# Substitutions in a minibinder against a thioesterase

Target, a thioesterase sequence from unclassified Elusimicrobiota: MAVSKVFEYEQKVKPEEIDGLGHVNNQVYLEWFMQAATAHSEAVGWDIQKLLAMGEGWVVRRHEIDYLLPVLPGETIKMRTWIETAEKASSERQYEIYRLSDGRKACCGKSVWVWINYKTGRPARIPEPVLQAFTAWEPSGETGPKPSRP

Starting minibinder, 74 residues: MKKKELYSYLVEVRVLDKNGRYRYYEFYFYKFMPKSRFKKIKKKVRKKVLKFIRKKYGKDAKYEMSISLSLFFN

In silico complex, binder last:
């Protein structure tokens, strides 16, 4: 079973996220992955400021992305992310992005995250309080980042 | 004089799979090292990523790769 429950939210595509080919630029999907991971970590109580104060925290080892269907101007997407596995220093996070217009999956992917000592860049065991925060977290009626919008 | 800092290598890969679909990867390598190690470590990083790609997609896989380097805390 997965380490965490699903963290999910909806987000409207911004005009600046559309490239000259008329759909969401591929780099934007990685930005959405990072935003989702950050928001999930904040929701469980482990934001970046807390990690920097510890001198340890997450870094990405690898992203894998499958672009399945285009996301078009004016669409709203549903982001879903969760931690699938965590062992020693390593954790695998899954992502799914759906278009609300037709409910179809537009993108999915995986990130491998490693807990490191920020001073040395070397792996360290994921602290138990961090793991417990993710395993104990329950979705509320209010989830996801609310991007600042004009 | 040989100040060590934490650097991050970003390797971006686009590889064509057996079904004609592009698969996209970003690999990150974190190294606490002086600037004098940049070229040597870059070669090691390239080899590691190529080994992963060839194991997964075959030794004749078609791919595009770029490697960039930055300070981790910059």

The site centres on the target strand from Val59 to Tyr67. The binder's second strand pairs with it through backbone hydrogen bonds to target Arg61, His63 and Ile65. Along the way, binder side chains meet the target's hydrophobic Val59 and Val60, charged Arg62, Glu64 and Asp66, and aromatic Tyr67. A target loop bearing Tyr118, Thr120 and Gly121 adds further surface.

All structures and binding outcomes here come from prediction, not measurement. Each round makes substitutions in the best binder so far, called the parent, and they carry forward only where stated.

## The paired strand and the neighbouring loop

Round 1 combines Y28Q and F73L. Binder Tyr28 rests against target Val60 and Arg61, and binder Phe73 against target Tyr118. The variant's predicted binding is weaker than the parent's. Gln28 keeps the backbone pairing but loses the packing, while Leu73 meets target Leu52 instead. Losing either ring could be responsible.

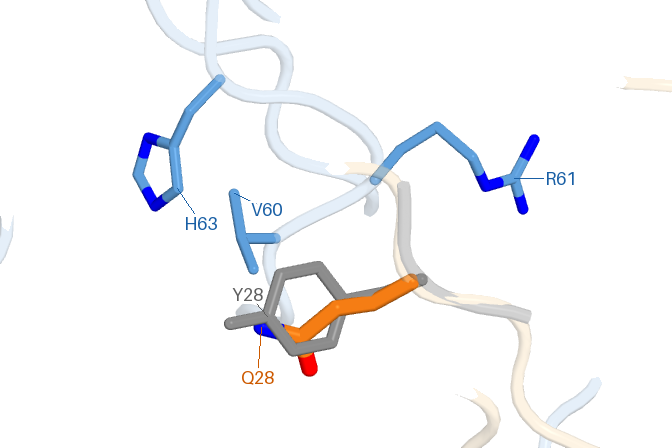
Y28Q beside target Val60, Arg61 and His63, with the old side chain gray, the new one orange and target residues blue. Dashes in these pictures mark polar contacts in a single prediction; the text follows the consensus of the predictions, so the two can differ.

Round 2 makes Y9F and F32L. Binder Tyr9 has no stable target contact, and Phe32 leans on target Thr120. These substitutions would probably compromise binding. Phe9 also lacks a partner and Leu32 still meets Thr120, so the contacts do not explain the loss.

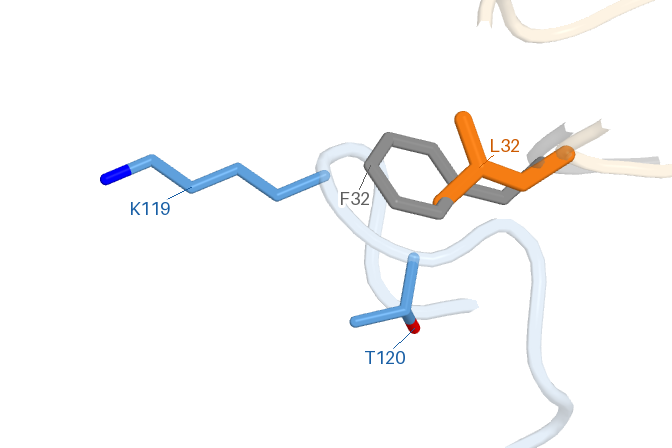
F32L beside target Lys119 and Thr120.

Round 3 pairs Y24A with F32I. Binder Tyr24 lies against target Ile65 and Tyr67, and binder Phe32 against target Thr120. Compared with the parent, modelled binding is judged worse. Ala24 keeps its backbone bond to Ile65 but packs only against Tyr67. Ile32 adds a contact with target Gly121, which binder Leu6 loses. Alanine may be too short to cover Ile65.

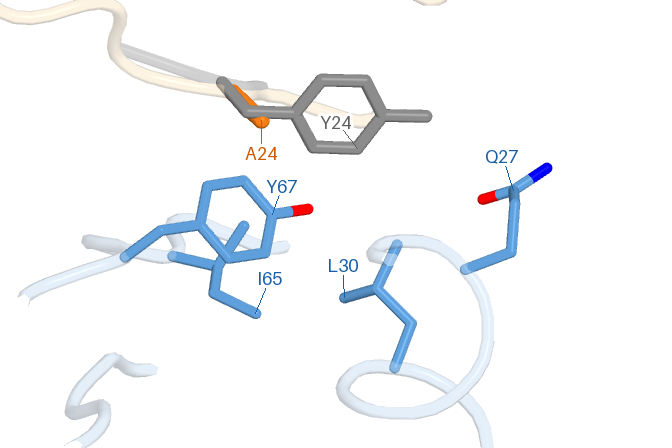
Y24A among target Gln27, Leu30, Ile65 and Tyr67.

Round 4 introduces L6V and Y25T. Binder Leu6 contacts target Tyr118 and Gly121, while binder Tyr25 spans target Arg62 and Glu64. The prediction is a large loss for binding. The variant cannot be placed reliably on the target, so its contacts are unknown. Shortening both side chains may remove support from separate parts of the site.

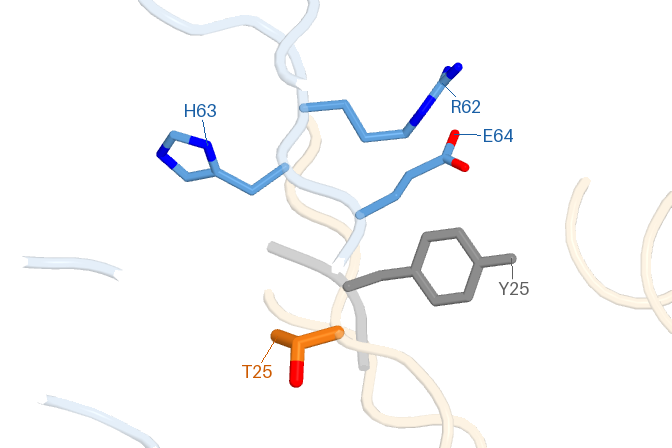
Y25T laid onto the parent's pose, near target Arg62, His63 and Glu64.

## The helix and the middle of the strand

Round 5 changes the binder helix with K56R and Y57E. Lys56 only grazes target Glu64, and Tyr57 has no lasting contact. The binder ends up with better predicted binding, and this variant becomes the parent.

Arg56 forms a salt bridge with Glu64, despite lying near the positive charges of target Arg62 and Lys110. Glu57 finds no steady partner. Elsewhere, binder Arg21 reaches target Leu68, binder Tyr22 gains a backbone bond to target Tyr67, and binder Phe72 trades target Tyr118 for Ile116. Binder Tyr25 and Glu26 lose contact with target Arg62 and Leu30, respectively. The salt bridge and longer strand pairing plausibly help, though neither substitution can be credited alone.

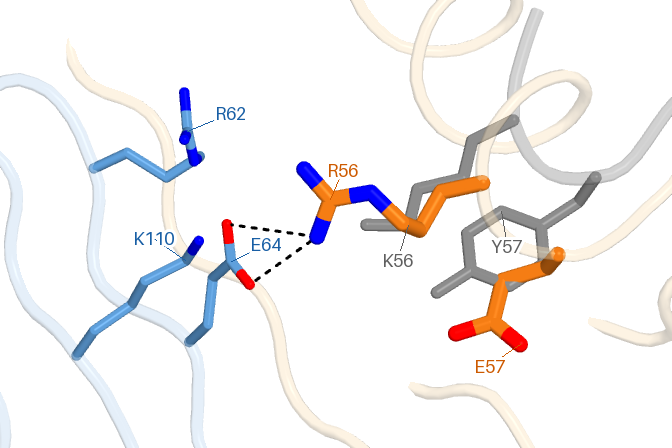
K56R and Y57E with target Arg62, Glu64 and Lys110.

Round 6 combines E26Y with the reversion R56K. Binder Glu26 pairs with and rests against target His63, and binder Arg56 bridges to target Glu64. Computed binding is weaker than the parent's. Tyr26 adds packing against target Leu30 and Ile65, and Lys56 keeps the salt bridge, but the contacts recently gained by binder Arg21, Tyr22 and Phe72 disappear. Extra local packing may not repay shorter strand pairing.

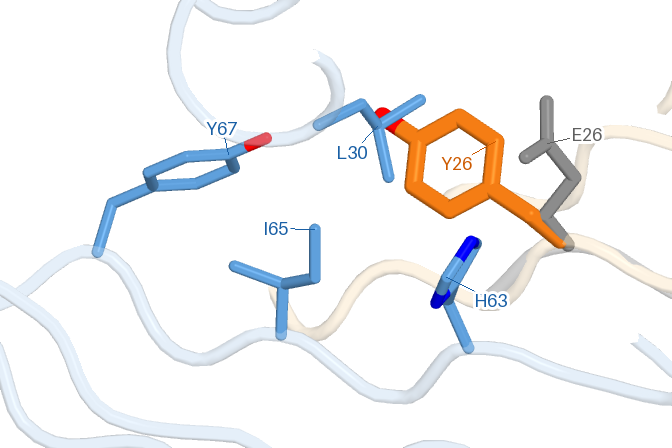
E26Y among target Leu30, His63, Ile65 and Tyr67.

## The strand from target His63 to Leu68

Round 7 makes Y24Q and N74Q. Binder Tyr24 covers target Ile65 and Tyr67, while the binder's terminal Asn74 has no regular partner. Binding would probably be about unchanged, and the parent stays. Gln24 preserves the contacts and adds a hydrogen bond to Tyr67, while Gln74 remains unengaged. A long, neutral side chain can apparently replace this ring.

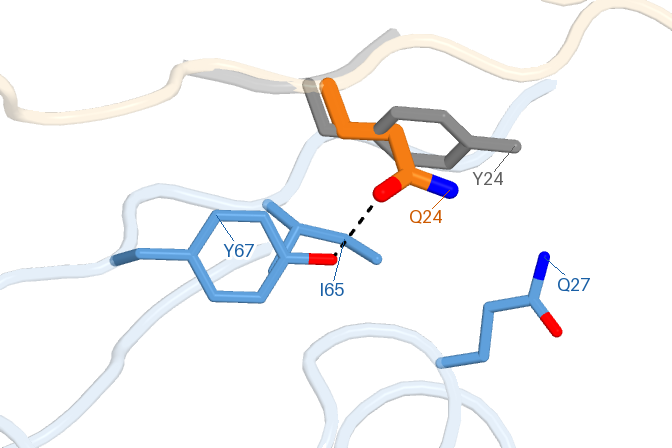
Y24Q beside target Gln27, Ile65 and Tyr67.

Round 8 pairs Y22I with N74Y. Binder Tyr22 meets target Tyr67 through both backbone bonding and packing, whereas Asn74 is free of steady contacts. Predicted binding is judged worse than the parent's. Ile22 merely brushes target Ile65, Asp66 and Tyr67, and Tyr74 gains nothing. The lost backbone bond is a likely cause.

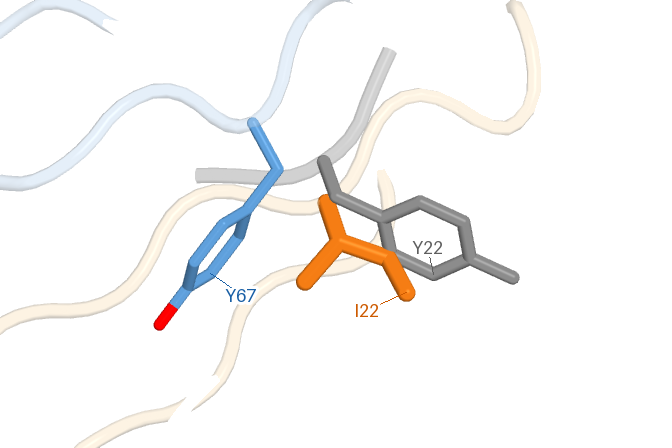
Y22I next to target Tyr67.

Round 9 introduces L6I and E26D. Binder Leu6 now just skims target Gly121, and binder Glu26 sits against target His63. The pair amounts to a large predicted loss. Ile6 touches the target loop only lightly, Asp26 retains the His63 contacts, and binder Arg21 leaves target Leu68. These small shifts do not explain so large an effect.

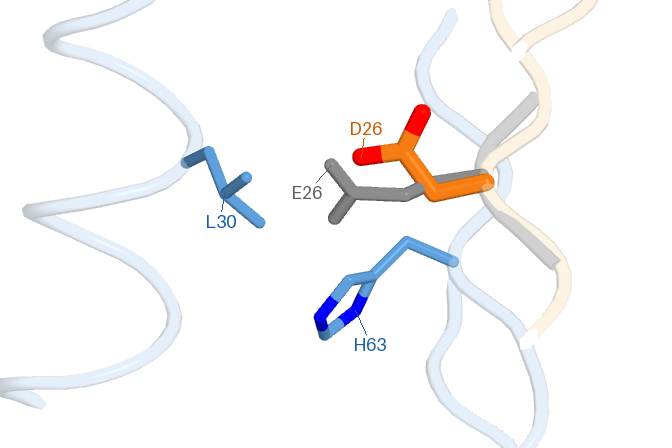
E26D beside target Leu30 and His63.

Round 10 makes Y22F and Y24N, replacing tyrosines whose backbones pair with target Tyr67 and Ile65, respectively. The binder is expected to end up binding far worse. No dependable bound arrangement emerges. Asparagine, shorter than the tolerated glutamine, may lack the necessary reach, although removing the hydroxyl at binder position 22 could contribute.

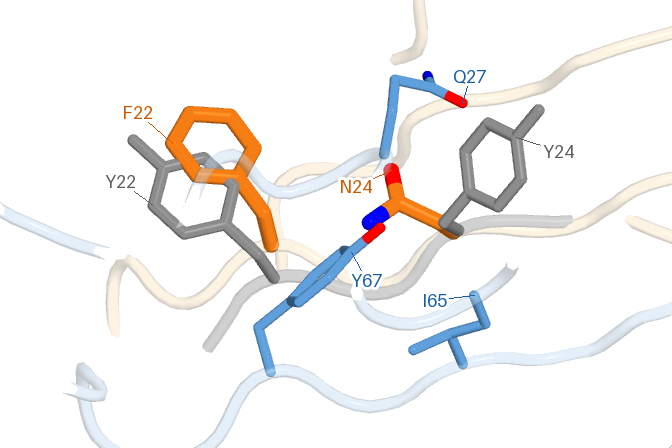
Y24N and Y22F laid onto the parent's pose, near target Gln27, Ile65 and Tyr67.

Round 11 combines R21W and Y25S. Binder Arg21 rests on target Leu68, and binder Tyr25 on target Glu64. Modelled binding is far weaker than the parent's. The complex is too uncertain for contacts to be read. Serine offers little of tyrosine's surface, but the bulky Trp21 may also interfere.

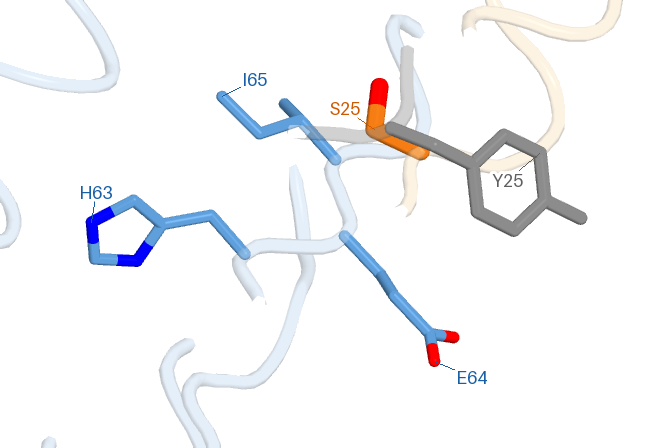
Y25S laid onto the parent's pose, near target His63, Glu64 and Ile65.

Round 12 makes Y25N and N74I, replacing the ring over target Glu64 and the unengaged binder terminus. Binding would probably be severely compromised. Again the binder has no reliable placement. Since position 74 makes no steady contact in the parent, losing Tyr25 seems the likelier cause, perhaps compounded by asparagine's low preference for strands.

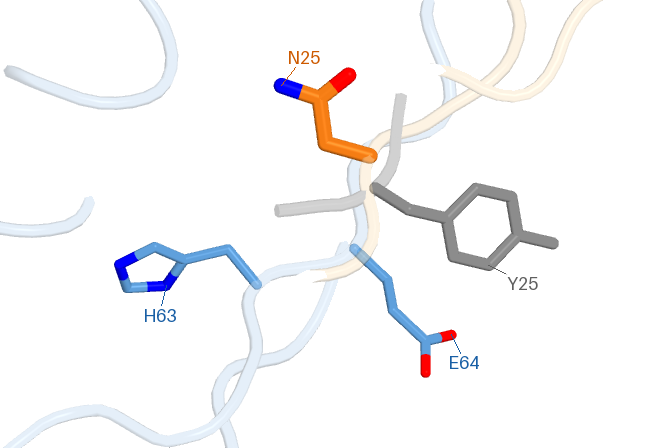
Y25N laid onto the parent's pose, near target His63 and Glu64.

## Along the strand from target Val59 to Tyr67

Round 13 pairs Y22K with Y28Q. Binder Tyr22 lies against target Tyr67, and binder Tyr28 against target Val60 and Arg61. Computed binding is judged better, and the variant becomes the parent. Both backbone bonds persist and Gln28 still contacts Val60, but packing against Tyr67 and Arg61 is lost at these positions. The contacts do not explain the gain. Y28Q also appears in the unfavorable round 1, so its companion substitution or the surrounding sequence seems to matter.

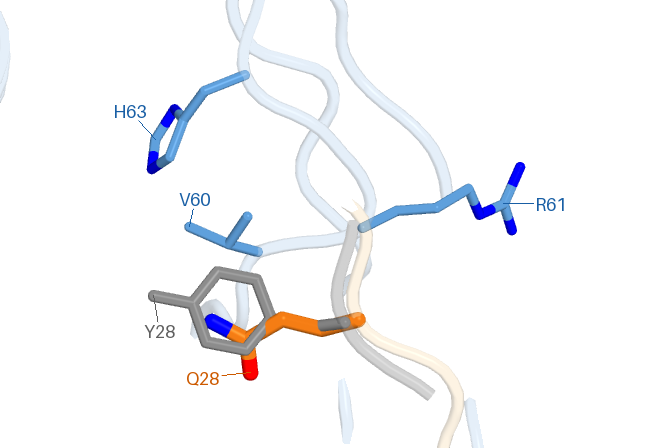
Y28Q beside target Val60, Arg61 and His63.

Round 14 introduces K22R and Y24T. Binder Lys22 pairs with the backbone of target Tyr67, and binder Tyr24 covers target Ile65 and Tyr67. The prediction is a loss for binding. Both backbone bonds remain, and Thr24 touches and hydrogen bonds to Tyr67 but no longer packs against Ile65. As with alanine, insufficient reach is a plausible reason.

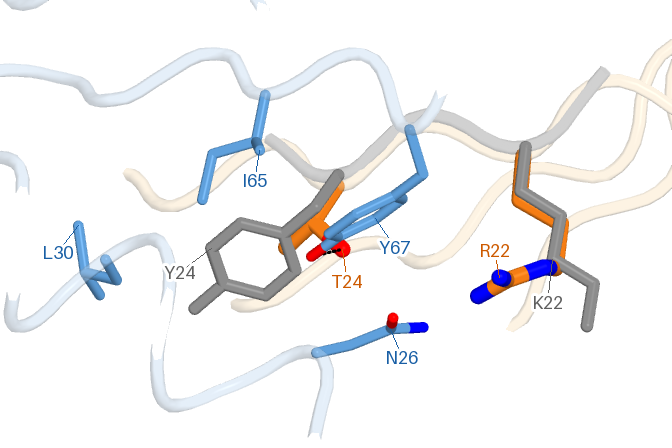
Y24T and K22R among target Asn26, Leu30, Ile65 and Tyr67.

Round 15 makes K22Y and E26Y, at positions paired with target Tyr67 and His63. The binder ends up with far worse predicted binding. Its position on the target is unresolved. Earlier parents accommodate Tyr22, whereas both variants with Tyr26 fare poorly, suggesting that a ring suits position 26 badly.

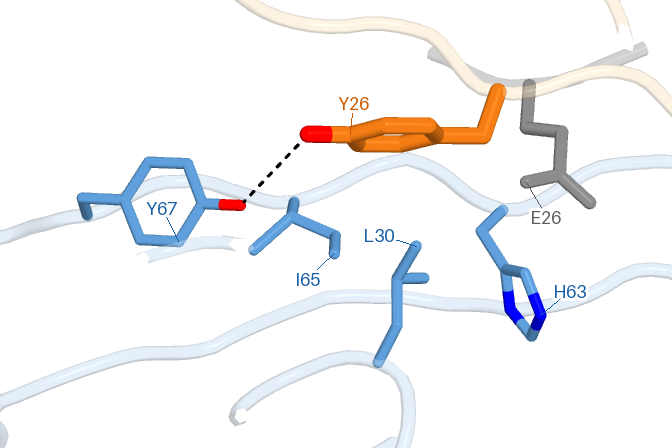
E26Y with target Leu30, His63, Ile65 and Tyr67.

Round 16 combines Q28Y and R56L. Binder Gln28 touches target Val60, and binder Arg56 forms the salt bridge to target Glu64. Expected binding is far weaker than the parent's. Tyr28 recovers packing against target Arg61, but Leu56 has no stable contact. Losing the charge pair probably contributes, although the reversion may carry its own cost.

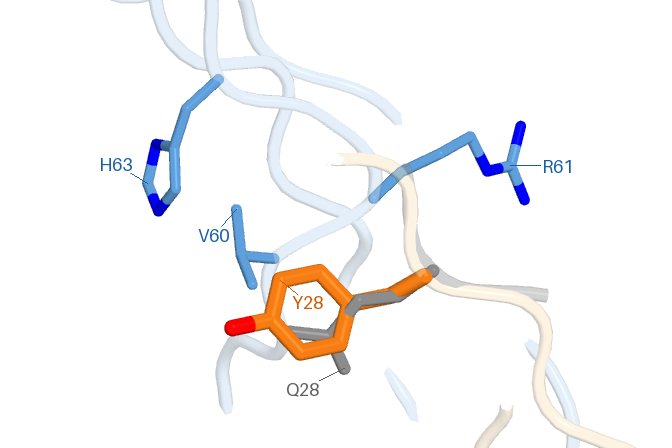
Q28Y beside target Val60, Arg61 and His63.

Round 17 pairs K22F with Y30D. Binder Lys22 bonds to the backbone of target Tyr67, while binder Tyr30 covers target Val59 and Val60 and hydrogen bonds to the latter's backbone. Binding would probably suffer greatly. Phe22 adds packing against Tyr67, but Asp30 scarcely reaches Val59 and loses the hydrogen bond. A short, charged side chain is likely a poor match for these valines.

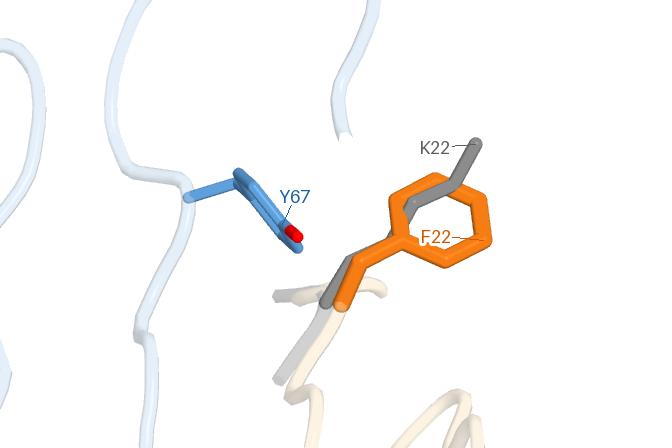
K22F next to target Tyr67.

Round 18 makes Y24R and Y25I, replacing the ring over target Ile65 and Tyr67 and the ring over target Glu64. Modelled binding is judged far worse than the parent's. Arg24 keeps the old contacts and adds a hydrogen bond to target Gln27, while Ile25 meets target Arg62 as well as Glu64. Nothing in these contacts accounts for the decline.

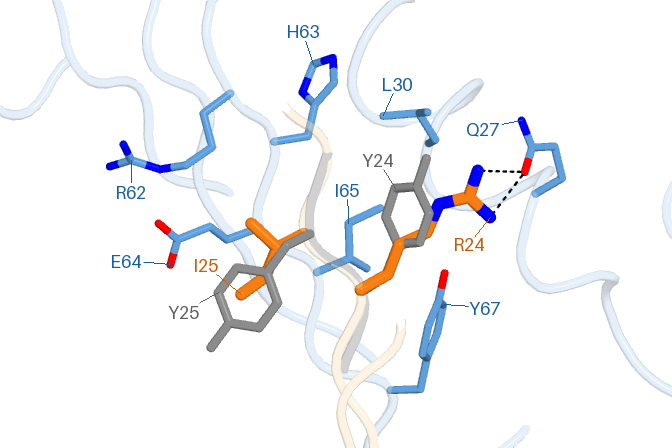
Y24R and Y25I among target Gln27, Arg62, Glu64, Ile65 and Tyr67.

Round 19 introduces S8V and K22M. Binder Ser8 has no persistent contact, and Lys22 pairs with target Tyr67. The predicted effect on binding is negligible, and the parent stays. Val8 remains unengaged, while Met22 keeps the backbone bond and adds packing against Tyr67. That packing seems to matter less than the bond.

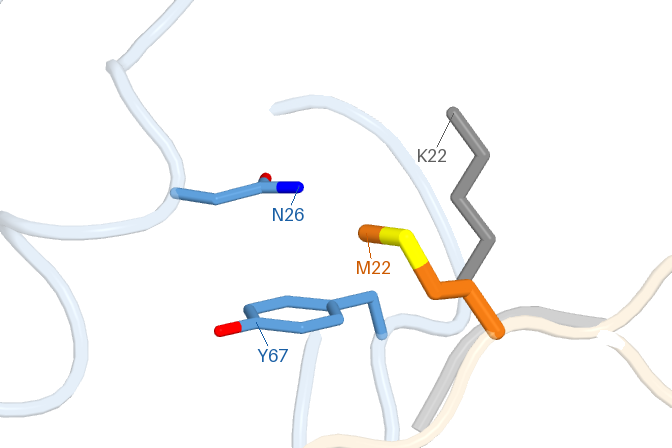
K22M beside target Asn26 and Tyr67.

## The interface as a whole

The best design comes from round 13 and carries Y22K, Y28Q, K56R and Y57E. It is predicted to bind far better than the starting design, through a confidently modelled interface.

Its sequence: MKKKELYSYLVEVRVLDKNGRKRYYEFQFYKFMPKSRFKKIKKKVRKKVLKFIRKREGKDAKYEMSISLSLFFN

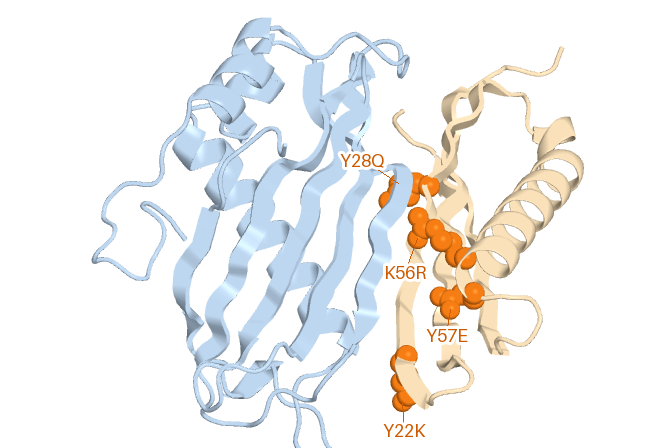
The final complex, with the target pale blue, the binder pale orange and side chains that differ from the start as orange spheres.

The predictions favor a binder strand that pairs with the backbone of target Arg61, His63, Ile65 and Tyr67, here through binder positions 28, 26, 24 and 22. Side-chain preferences are inferences, because every round changes two residues.

Binder position 24 appears to need a long, neutral side chain, tyrosine or glutamine, reaching both target Ile65 and Tyr67. Tyrosine is favored at binder position 25, over target Glu64, and at position 30, over the target valines. Binder position 22 accepts flexible lysine or methionine, 26 fares best as glutamate, and 28 accommodates glutamine. Binder Arg23 and Arg56 complement target Asp66 and Glu64. Supporting contacts come from binder Arg21 on target Leu68, binder Phe27 and Phe52 on target Arg62, and binder Phe72 and Phe73 around target Val59, Ile116 and Tyr118.

In the binder, the predictions disfavor short side chains at 24, replacing Tyr25, tyrosine or aspartate at 26, aspartate at 30, leucine at 56, and changes that break the backbone pairing with target Tyr67.